# Mutating a nanobody against an HPt domain-containing protein

The target is an HPt domain-containing protein from Alphaproteobacteria.

Target sequence: MISWRCREDSMMLELQDLVQRLEATGRQILETPTQLDLHRDLLQLIHQISVLARAPDLPLFLRSGAKDIETSAVRVARTLEAPASPDLAEIVREMQASLEALRSAIERGRA

Starting nanobody, numbered sequentially: EVQLVESGGGVVQPGGSLRLSCAASGSISSVDVAAWYRQAPGKQRELVALILKSGDASSADSVKGRFTISRVNAKDTVYLQMNSLRPEDTALYYCYMFMIGDDGTAMYWGQGTLVTVSS

Co-folded model of the target and the binder:
Amino acid sequence: MISWRCREDSMMLELQDLVQRLEATGRQILETPTQLDLHRDLLQLIHQISVLARAPDLPLFLRSGAKDIETSAVRVARTLEAPASPDLAEIVREMQASLEALRSAIERGRA
Amino acid sequence: EVQLVESGGGVVQPGGSLRLSCAASGSISSVDVAAWYRQAPGKQRELVALILKSGDASSADSVKGRFTISRVNAKDTVYLQMNSLRPEDTALYYCYMFMIGDDGTAMYWGQGTLVTVSS
């Protein structure tokens, strides 16, 4: 019983950390979209959020939010492969909106 | 569907070395991220090392300088060379592969191979 809750708390902290890091990466893409490490950094975060989006121990509303972030972050990663894309800023802002929605859901679930 | 089979786990003394292998049932040339995760009893699964399609690799701070991930696409295999092993490295080690496709993402996990480090 106690070990169950410890596992959920650890996944929640991991999700919060990934959200913060994805937000920071999104800001860096908007500022310097041609920086080479951005695609690598994004891929590292996407695969981790993808793992959490499929974790049965994570509550459904958080898994759903993680899946939305995965979808939008994949769009950002594909757009970064095409230099000077005119849609990049809009696509990054869509990812940022999904991140804000998940952050709000995390705060509501704590209440 | 790609199947992943890990091998190379076992019991080793502190300071020893092991090489883990992950054989894929299909081509890994399109795999965007290949990685090793580990899970010790009562702990959260954690990322140990990853390698991108480009060949760029990284490892967690806790294993930096001791563990090296590599991939050989011609053999459809990913490796983890583990040196200077410590008791805290004792865990079930999972191979993981991740790719971005036209219809979203695909991820594949192995069954795990046990590494025990004890004197």
């Amino acid at each position: 019983m106690i070990s169950w809750r410890c596992r959920e708390d650890s996944m929640m902290l991991e999700l919060q950390d990934l959200v913060q890091r994805l937000e920071a990466t999104g800001r860096q893409i908007l500022e310097t979209p041609t920086q080479l490490d951005l695609h690598r950094d994004l891929l590292q975060l996407i695969h981790q959020i993808s793992v959490l989006a499929r974790a049965p121990d994570l509550p459904l509303f958080l898994r759903s939010g993680a899946k939305d972030i995965e979808t939008s972050a994949v769009r950002v990663a594909r757009t970064l492969e095409a230099p000077a894309s005119p849609d990049l800023a809009e696509i990054v802002r869509e990812m940022q909106a999904s991140l804000e929605a998940l952050r709000s859901a995390i705060e509501r679930g704590r209440a | 569907e790609v199947q992943l089979v890990e091998s190379g786990g076992g019991v080793v003394q502190p300071g020893g070395s092991l090489r883990l292998s992950c054989a894929a049932s299909g081509s890994i040339s399109s795999v965007d991220v290949a990685a090793w995760y580990r899970q010790a009893p009562g702990k959260q699964r954690e990322l140990v090392a990853l390698i991108l399609k480009s060949g760029d690799a990284s490892s967690a701070d806790s294993v930096k300088g001791r563990f090296t991930i590599s991939r050989v696409n011609a053999k459809d295999t990913v490796y983890l060379q583990m040196n200077s092993l410590r008791p805290e490295d004792t865990a079930l080690y999972y191979c993981y592969m991740f790719m971005i496709g036209d219809d979203g993402t695909a991820m594949y996990w192995g069954q795990g191979t046990l590494v025990t480090v004890s004197s």

All structures and effects on binding described here come from computer predictions, not from experiments.

## F98E/G101K

With F98E/G101K, both in CDR3, predicted affinity is much lower than for the starting design. The nanobody's Phe98 lies against the target's Ile46, His47 and Ser50, while the Gly101 backbone hydrogen-bonds to the target's Arg78. The variant has no reliable pose. Glutamate probably suits that partly hydrophobic patch poorly, and lysine could repel Arg78, so either might be responsible. The starting design remains the baseline.

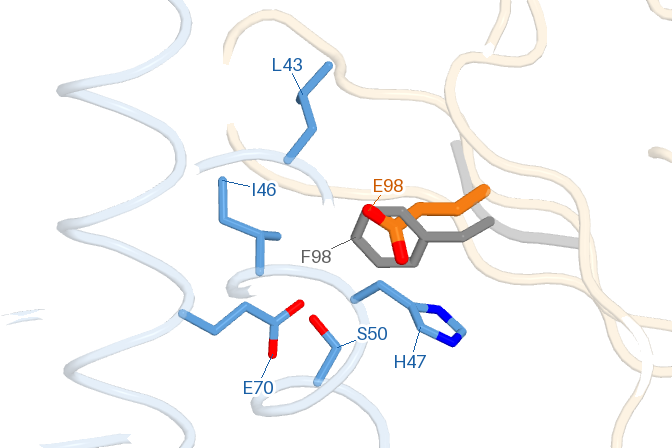
F98E beside the target's Ile46, His47 and Ser50, with the old side chain gray, the new one orange and target residues blue. In every panel, a dashed line is a polar contact in that particular model; a bond that most other predictions lack is treated as absent in the text.

## L50F/F98P

L50F in CDR2 plus F98P in CDR3 is predicted to impair binding severely and is dropped. In the baseline, the nanobody's Leu50 rests on the target's Gln44. The variant cannot be placed with confidence, but phenylalanine may crowd that spot, while proline removes the aromatic ring at 98 and restricts the backbone.

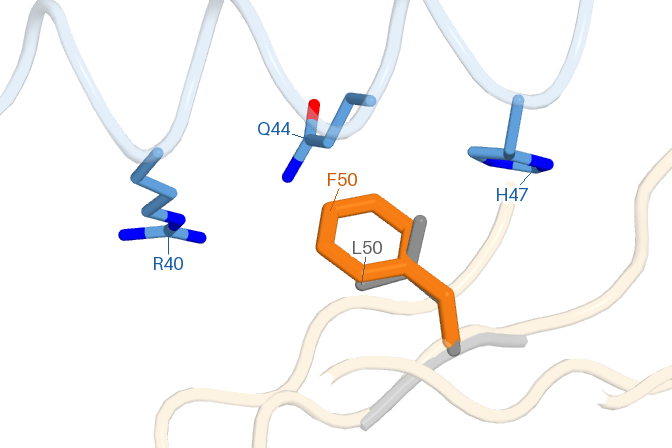
L50F near the target's Arg40, Gln44 and His47, with the variant laid onto the earlier pose.

## L52I/Y96F/F98I

Combining L52I in CDR2 with Y96F/F98I in CDR3 gives far lower predicted affinity, so the baseline stands. The nanobody's Leu52 contacts the target's Arg40. Its Tyr96 leans on the target's His47 and Val51 and hydrogen-bonds to the His47 backbone. Phe96 lacks the hydroxyl, and Ile98 lacks a ring. No dependable pose emerges, although all the replacements are hydrophobic, which suggests that hydrophobicity alone is not enough.

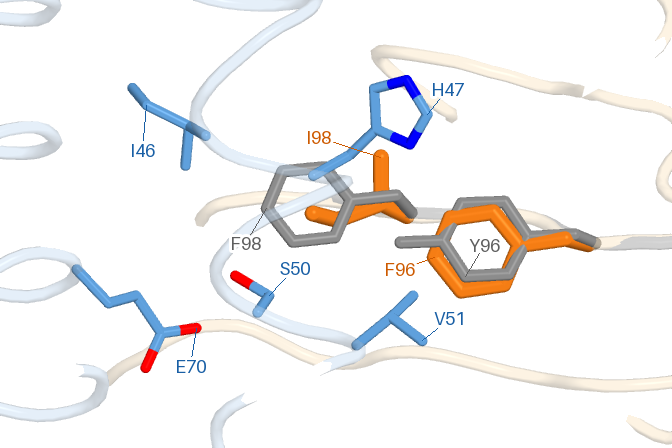
F98I and Y96F by the target's Ile46, His47, Ser50 and Val51, superimposed on the earlier pose.

## D56Q/S58G/D102G

Predicted affinity is lower with D56Q/S58G in CDR2 and D102G in CDR3, and none is kept. The nanobody's Asp56, Ser58 and Asp102 only graze the target's Arg40, Gln44 and Arg78, respectively. Such light contacts hardly explain the result, and the new pose is uncertain. Removing negative charge near the arginines could contribute, as could the flexibility that glycine adds.

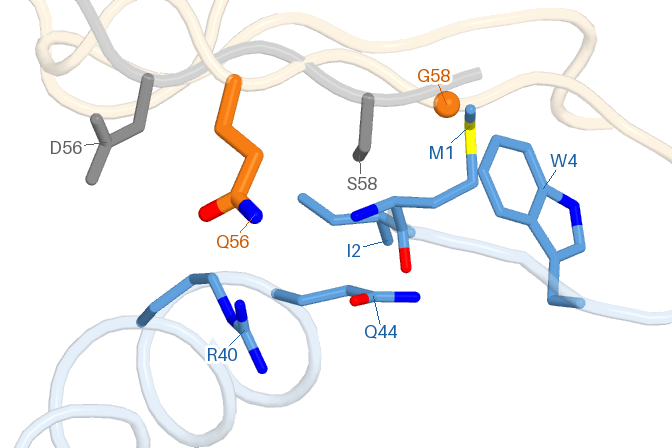
D56Q and S58G with the target's Met1, Ile2, Trp4, Arg40 and Gln44.

## V33I

On its own, V33I in CDR1 is predicted to impair binding and is set aside. The nanobody's Val33 sits against the target's His47, and the isoleucine version finds no convincing pose. Isoleucine keeps valine's branching and adds just one carbon, so space here is probably tight.

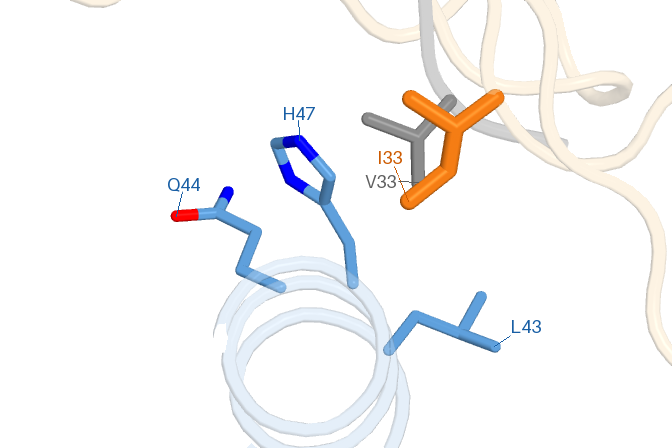
V33I next to the target's Leu43, Gln44 and His47.

## F98L/I100F

The CDR3 pair F98L/I100F brings predicted affinity sharply down, leaving the baseline unchanged. It takes the aromatic ring away from the target's Ile46, His47 and Ser50, and introduces one where the nanobody's Ile100 meets the target's Val74. With no trustworthy pose, I can only suggest that leucine underfills its site, phenylalanine overfills its own, or both.

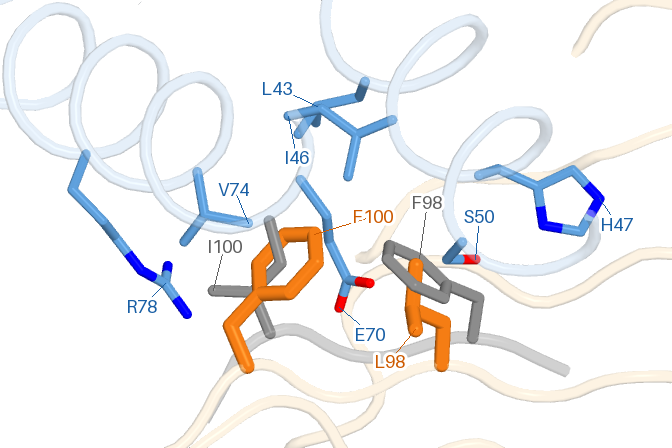
F98L and I100F facing the target's Ile46, His47, Ser50 and Val74.

## Y96S

Y96S in CDR3 is predicted to improve binding greatly and becomes the baseline. The nanobody gives up the tyrosine's hydrogen bond and its packing against the target's His47 and Val51, leaving Ser96 only brushing His47. However, the pose shifts, and the nanobody's framework Arg45 gains a salt bridge to the target's Glu14.

My reading is that the bulky tyrosine holds the nanobody in a less favorable position. A residue can make good-looking contacts and still cost the interface as a whole.

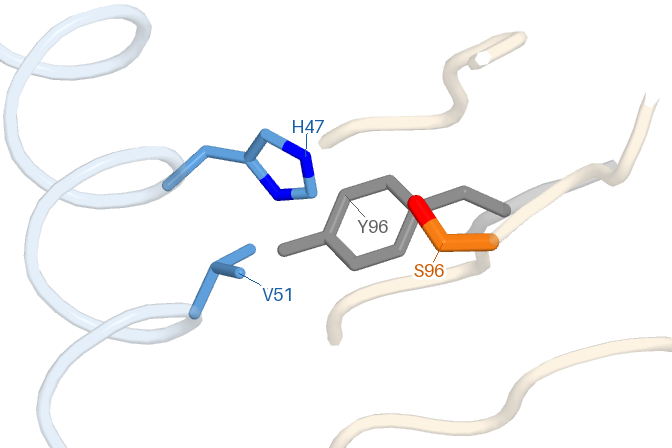
Y96S alongside the target's His47 and Val51.

## A35N/S96K

Adding A35N in CDR1 and S96K in CDR3 makes predicted affinity much lower, so both are discarded. In the baseline, the nanobody's Ala35 nestles against the target's His47, with Ser96 just reaching the same residue. The variant has no well-defined pose. Both replacements are larger and may crowd the histidine, and lysine could also bury an unpaired charge.

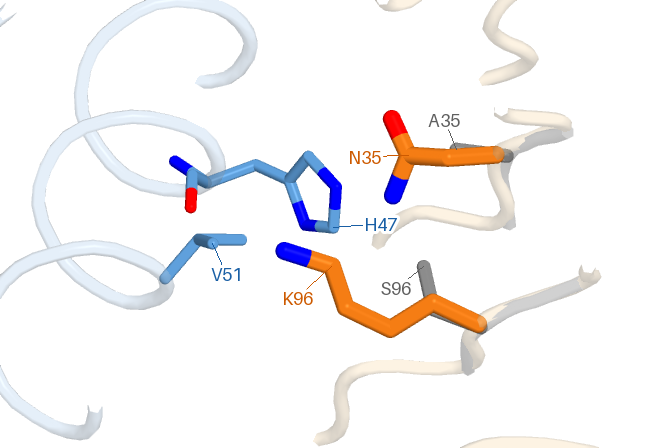
S96K and A35N around the target's His47 and Val51, overlaid on the earlier pose.

## L52D/I100F/M107Q

A large fall in predicted affinity follows L52D in CDR2 with I100F/M107Q in CDR3, and the baseline stays. The nanobody's Leu52 now touches the target's Arg40 and Leu43, Ile100 meets its Val74, and Met107 stretches across its Ser50, Val51 and Arg54. Aspartate and glutamine put polar groups where nonpolar side chains pack, which may outweigh any attraction of Asp52 to Arg40. The pose is unreliable, and the ring at 100 is also a suspect.

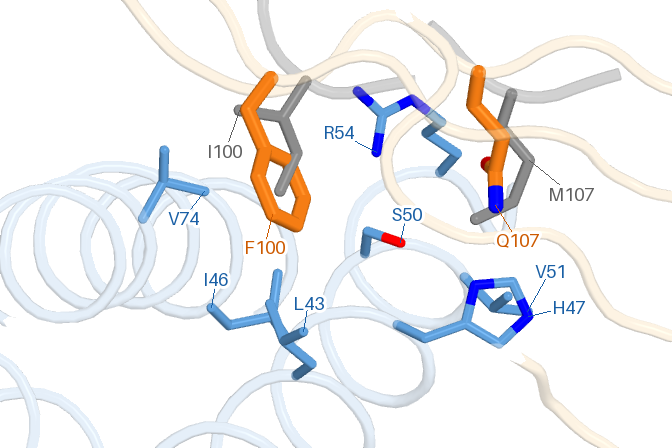
M107Q and I100F near the target's Ser50, Val51, Arg54 and Val74.

## L52F/S58N

For L52F/S58N, both in CDR2, predicted affinity is higher, making this the new baseline. The nanobody's Phe52 keeps the leucine's contacts with the target's Arg40 and Leu43 and also reaches the target's Gln44. Asn58 hydrogen-bonds to that glutamine, which serine hardly reached. A broader ring and a longer polar side chain are both plausible contributors, but their effects cannot be separated here.

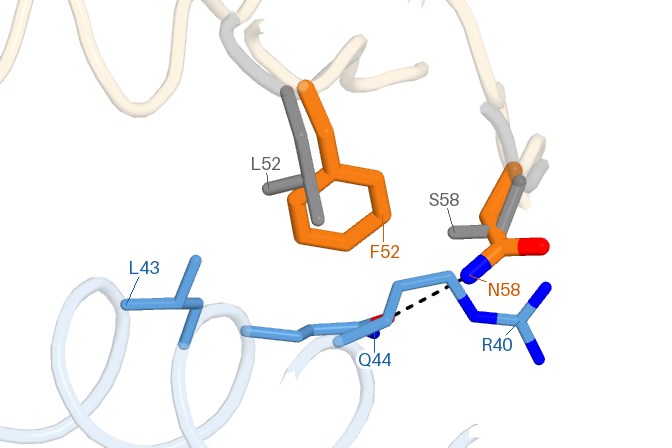
L52F and S58N with the target's Arg40, Leu43 and Gln44.

## D102G/T105V

D102G/T105V in CDR3 is predicted to impair binding heavily and is not carried forward. The nanobody's Asp102 only skims the target's Arg78, but Thr105 hydrogen-bonds to the target's Arg54 and Glu70 and rests against the latter. Valine has nearly the same shape without the hydroxyl, making lost hydrogen bonding a likely cause. Still, no firm pose emerges, and D102G may share the blame.

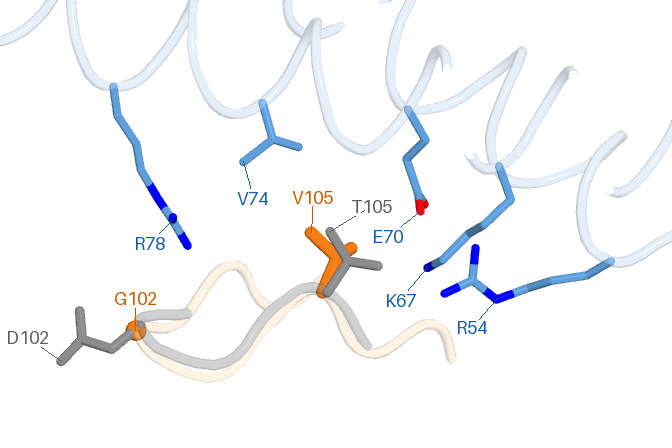
T105V and D102G near the target's Arg54, Glu70 and Arg78, placed on the earlier pose.

## V33I on the current baseline

With V33I in this background, predicted affinity is far lower, so valine stays in CDR1. The nanobody's Ile33 contacts the target's Leu43 instead of His47, and the pose moves. The nanobody also loses packing between its Tyr37 and the target's His47, its Gln44 and the target's Ser10, and its Phe52 and the target's Leu43. One extra carbon seems enough to dislodge contacts well beyond the mutation.

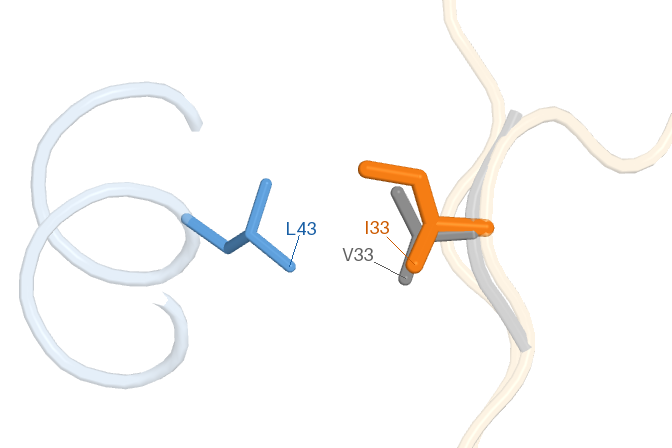
V33I by the target's Leu43, with the old binder laid onto the new pose.

## V33K

V33K in CDR1 also lowers predicted affinity steeply and is rejected. It swaps the compact valine touching the target's His47 for a long, charged side chain, and no credible pose results. As with isoleucine, size is a likely problem, perhaps compounded by burying a charge.

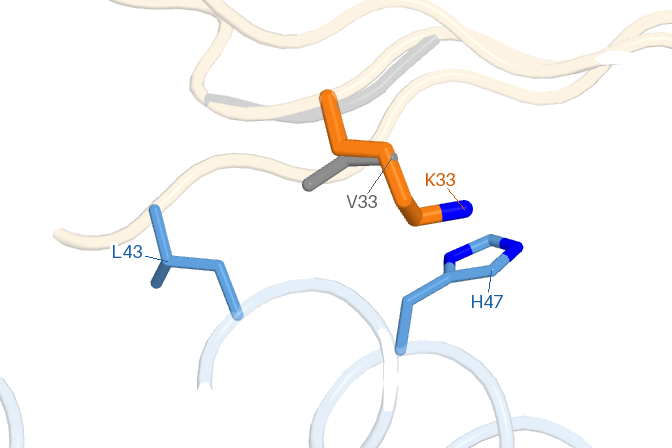
V33K near the target's Leu43 and His47, superimposed on the earlier pose.

## F52I/D56E/D102T

F52I/D56E in CDR2, together with D102T in CDR3, is predicted to improve binding, and all three enter the baseline. The nanobody's Ile52 retains the target's Arg40 and Leu43 but no longer reaches its Gln44. Glu56 still lies against Arg40, yet loses the aspartate's salt bridge to it and approaches the target's like-charged Asp37. Thr102, like Asp102, only grazes the target's Arg78.

Those changes do not explain a gain, but neighboring ones might. The nanobody's Leu47 now contacts the target's Gln44, the Ala57 backbone hydrogen-bonds to Arg40, and Asn58 settles against that arginine. CDR2 may simply fit more snugly, though no single mutation can take the credit.

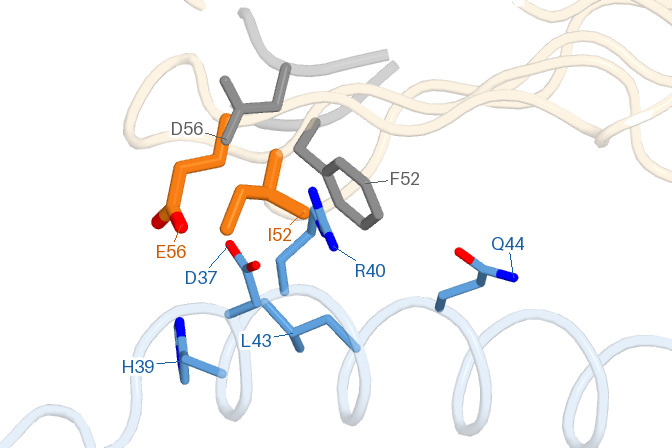
F52I and D56E among the target's Asp37, Arg40, Leu43 and Gln44.

## I52L/D103E

Predicted affinity is lower for I52L in CDR2 with D103E in CDR3, so neither is adopted. The nanobody's Leu52 holds on to the target's Arg40 but loses Leu43. Glu103 just reaches the target's Arg78, whereas Asp103 has no steady contact. The nanobody's Leu47 contact with the target's Gln44 and its Ala57 hydrogen bond to Arg40 both disappear. Glu56 no longer sits near the target's Asp37, but that relief appears insufficient. Branching at 52 may matter in this background, although D103E is not ruled out.

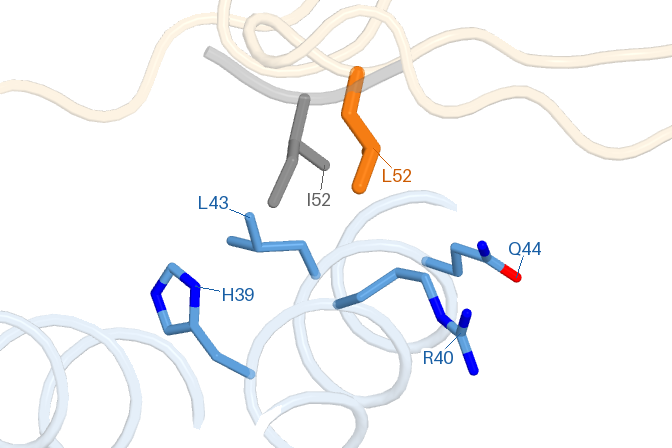
I52L beside the target's His39, Arg40, Leu43 and Gln44.

## V33H/G101Q/T105D

V33H in CDR1 with G101Q/T105D in CDR3 is predicted to impair binding badly, and the baseline is retained. The nanobody's Val33 now touches the target's Leu43 and His47, where histidine may be too bulky. Glutamine could disturb the Gly101 backbone bond to the target's Arg78, and aspartate replaces the Thr105 hydroxyl with a charge that may repel the target's Glu70. Without a reliable pose, these remain inferences.

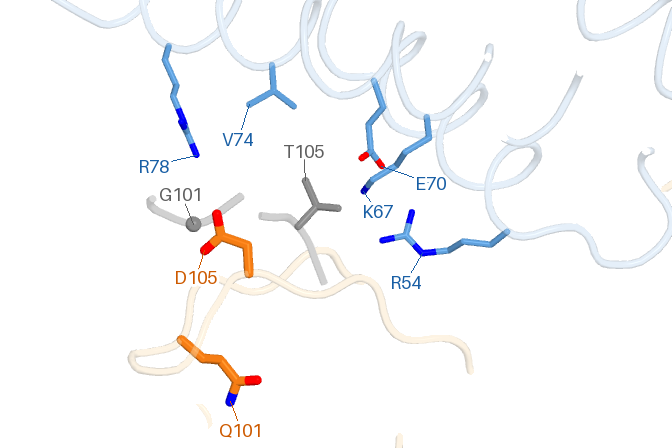
T105D and G101Q near the target's Arg54, Glu70 and Arg78, overlaid on the earlier pose.

## The final design

The best design carries L52I/D56E/S58N/Y96S/D102T relative to the start. Its predicted affinity is much higher, and its interface is modelled with confidence.

Final sequence: EVQLVESGGGVVQPGGSLRLSCAASGSISSVDVAAWYRQAPGKQRELVALIIKSGEANSADSVKGRFTISRVNAKDTVYLQMNSLRPEDTALYYCSMFMIGTDGTAMYWGQGTLVTVSS

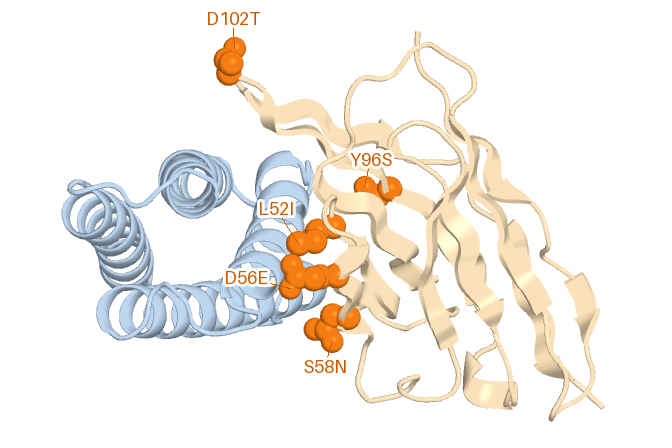
The final complex, with the target pale blue, the nanobody pale orange and side chains that differ from the start as orange spheres.

## What this target wants from a binder

The predictions favor a close but uncrowded fit around the target's helical His47. On the nanobody, that means compact Val33 and a small residue at 96, where serine ends up hydrogen-bonding to the histidine. These are the best-supported preferences, since single mutations test them. Tyr37 and Phe98 also contact His47, and every variant replacing Phe98 scores far lower, though always with other mutations present.

Along the same helix, the models favor a hydrophobic side chain at nanobody position 52, here isoleucine, against the target's Arg40 and Leu43, with Asn58 bonding to the target's Gln44. The nanobody's Met107 and Trp109 cover the target's Val51, and Ile100 meets its Val74. Polar links complete the interface, from the nanobody's Arg45 to the target's Glu14, the Gly101 backbone to Arg78, and Thr105 to Arg54 and Glu70.

The predictions argue against extra bulk at nanobody positions 33 and 96. More tentatively, because these mutations come in combinations, they disfavor charged residues at 52 or 98, a ring at 100, and giving up Gly101, the Thr105 hydroxyl or Met107.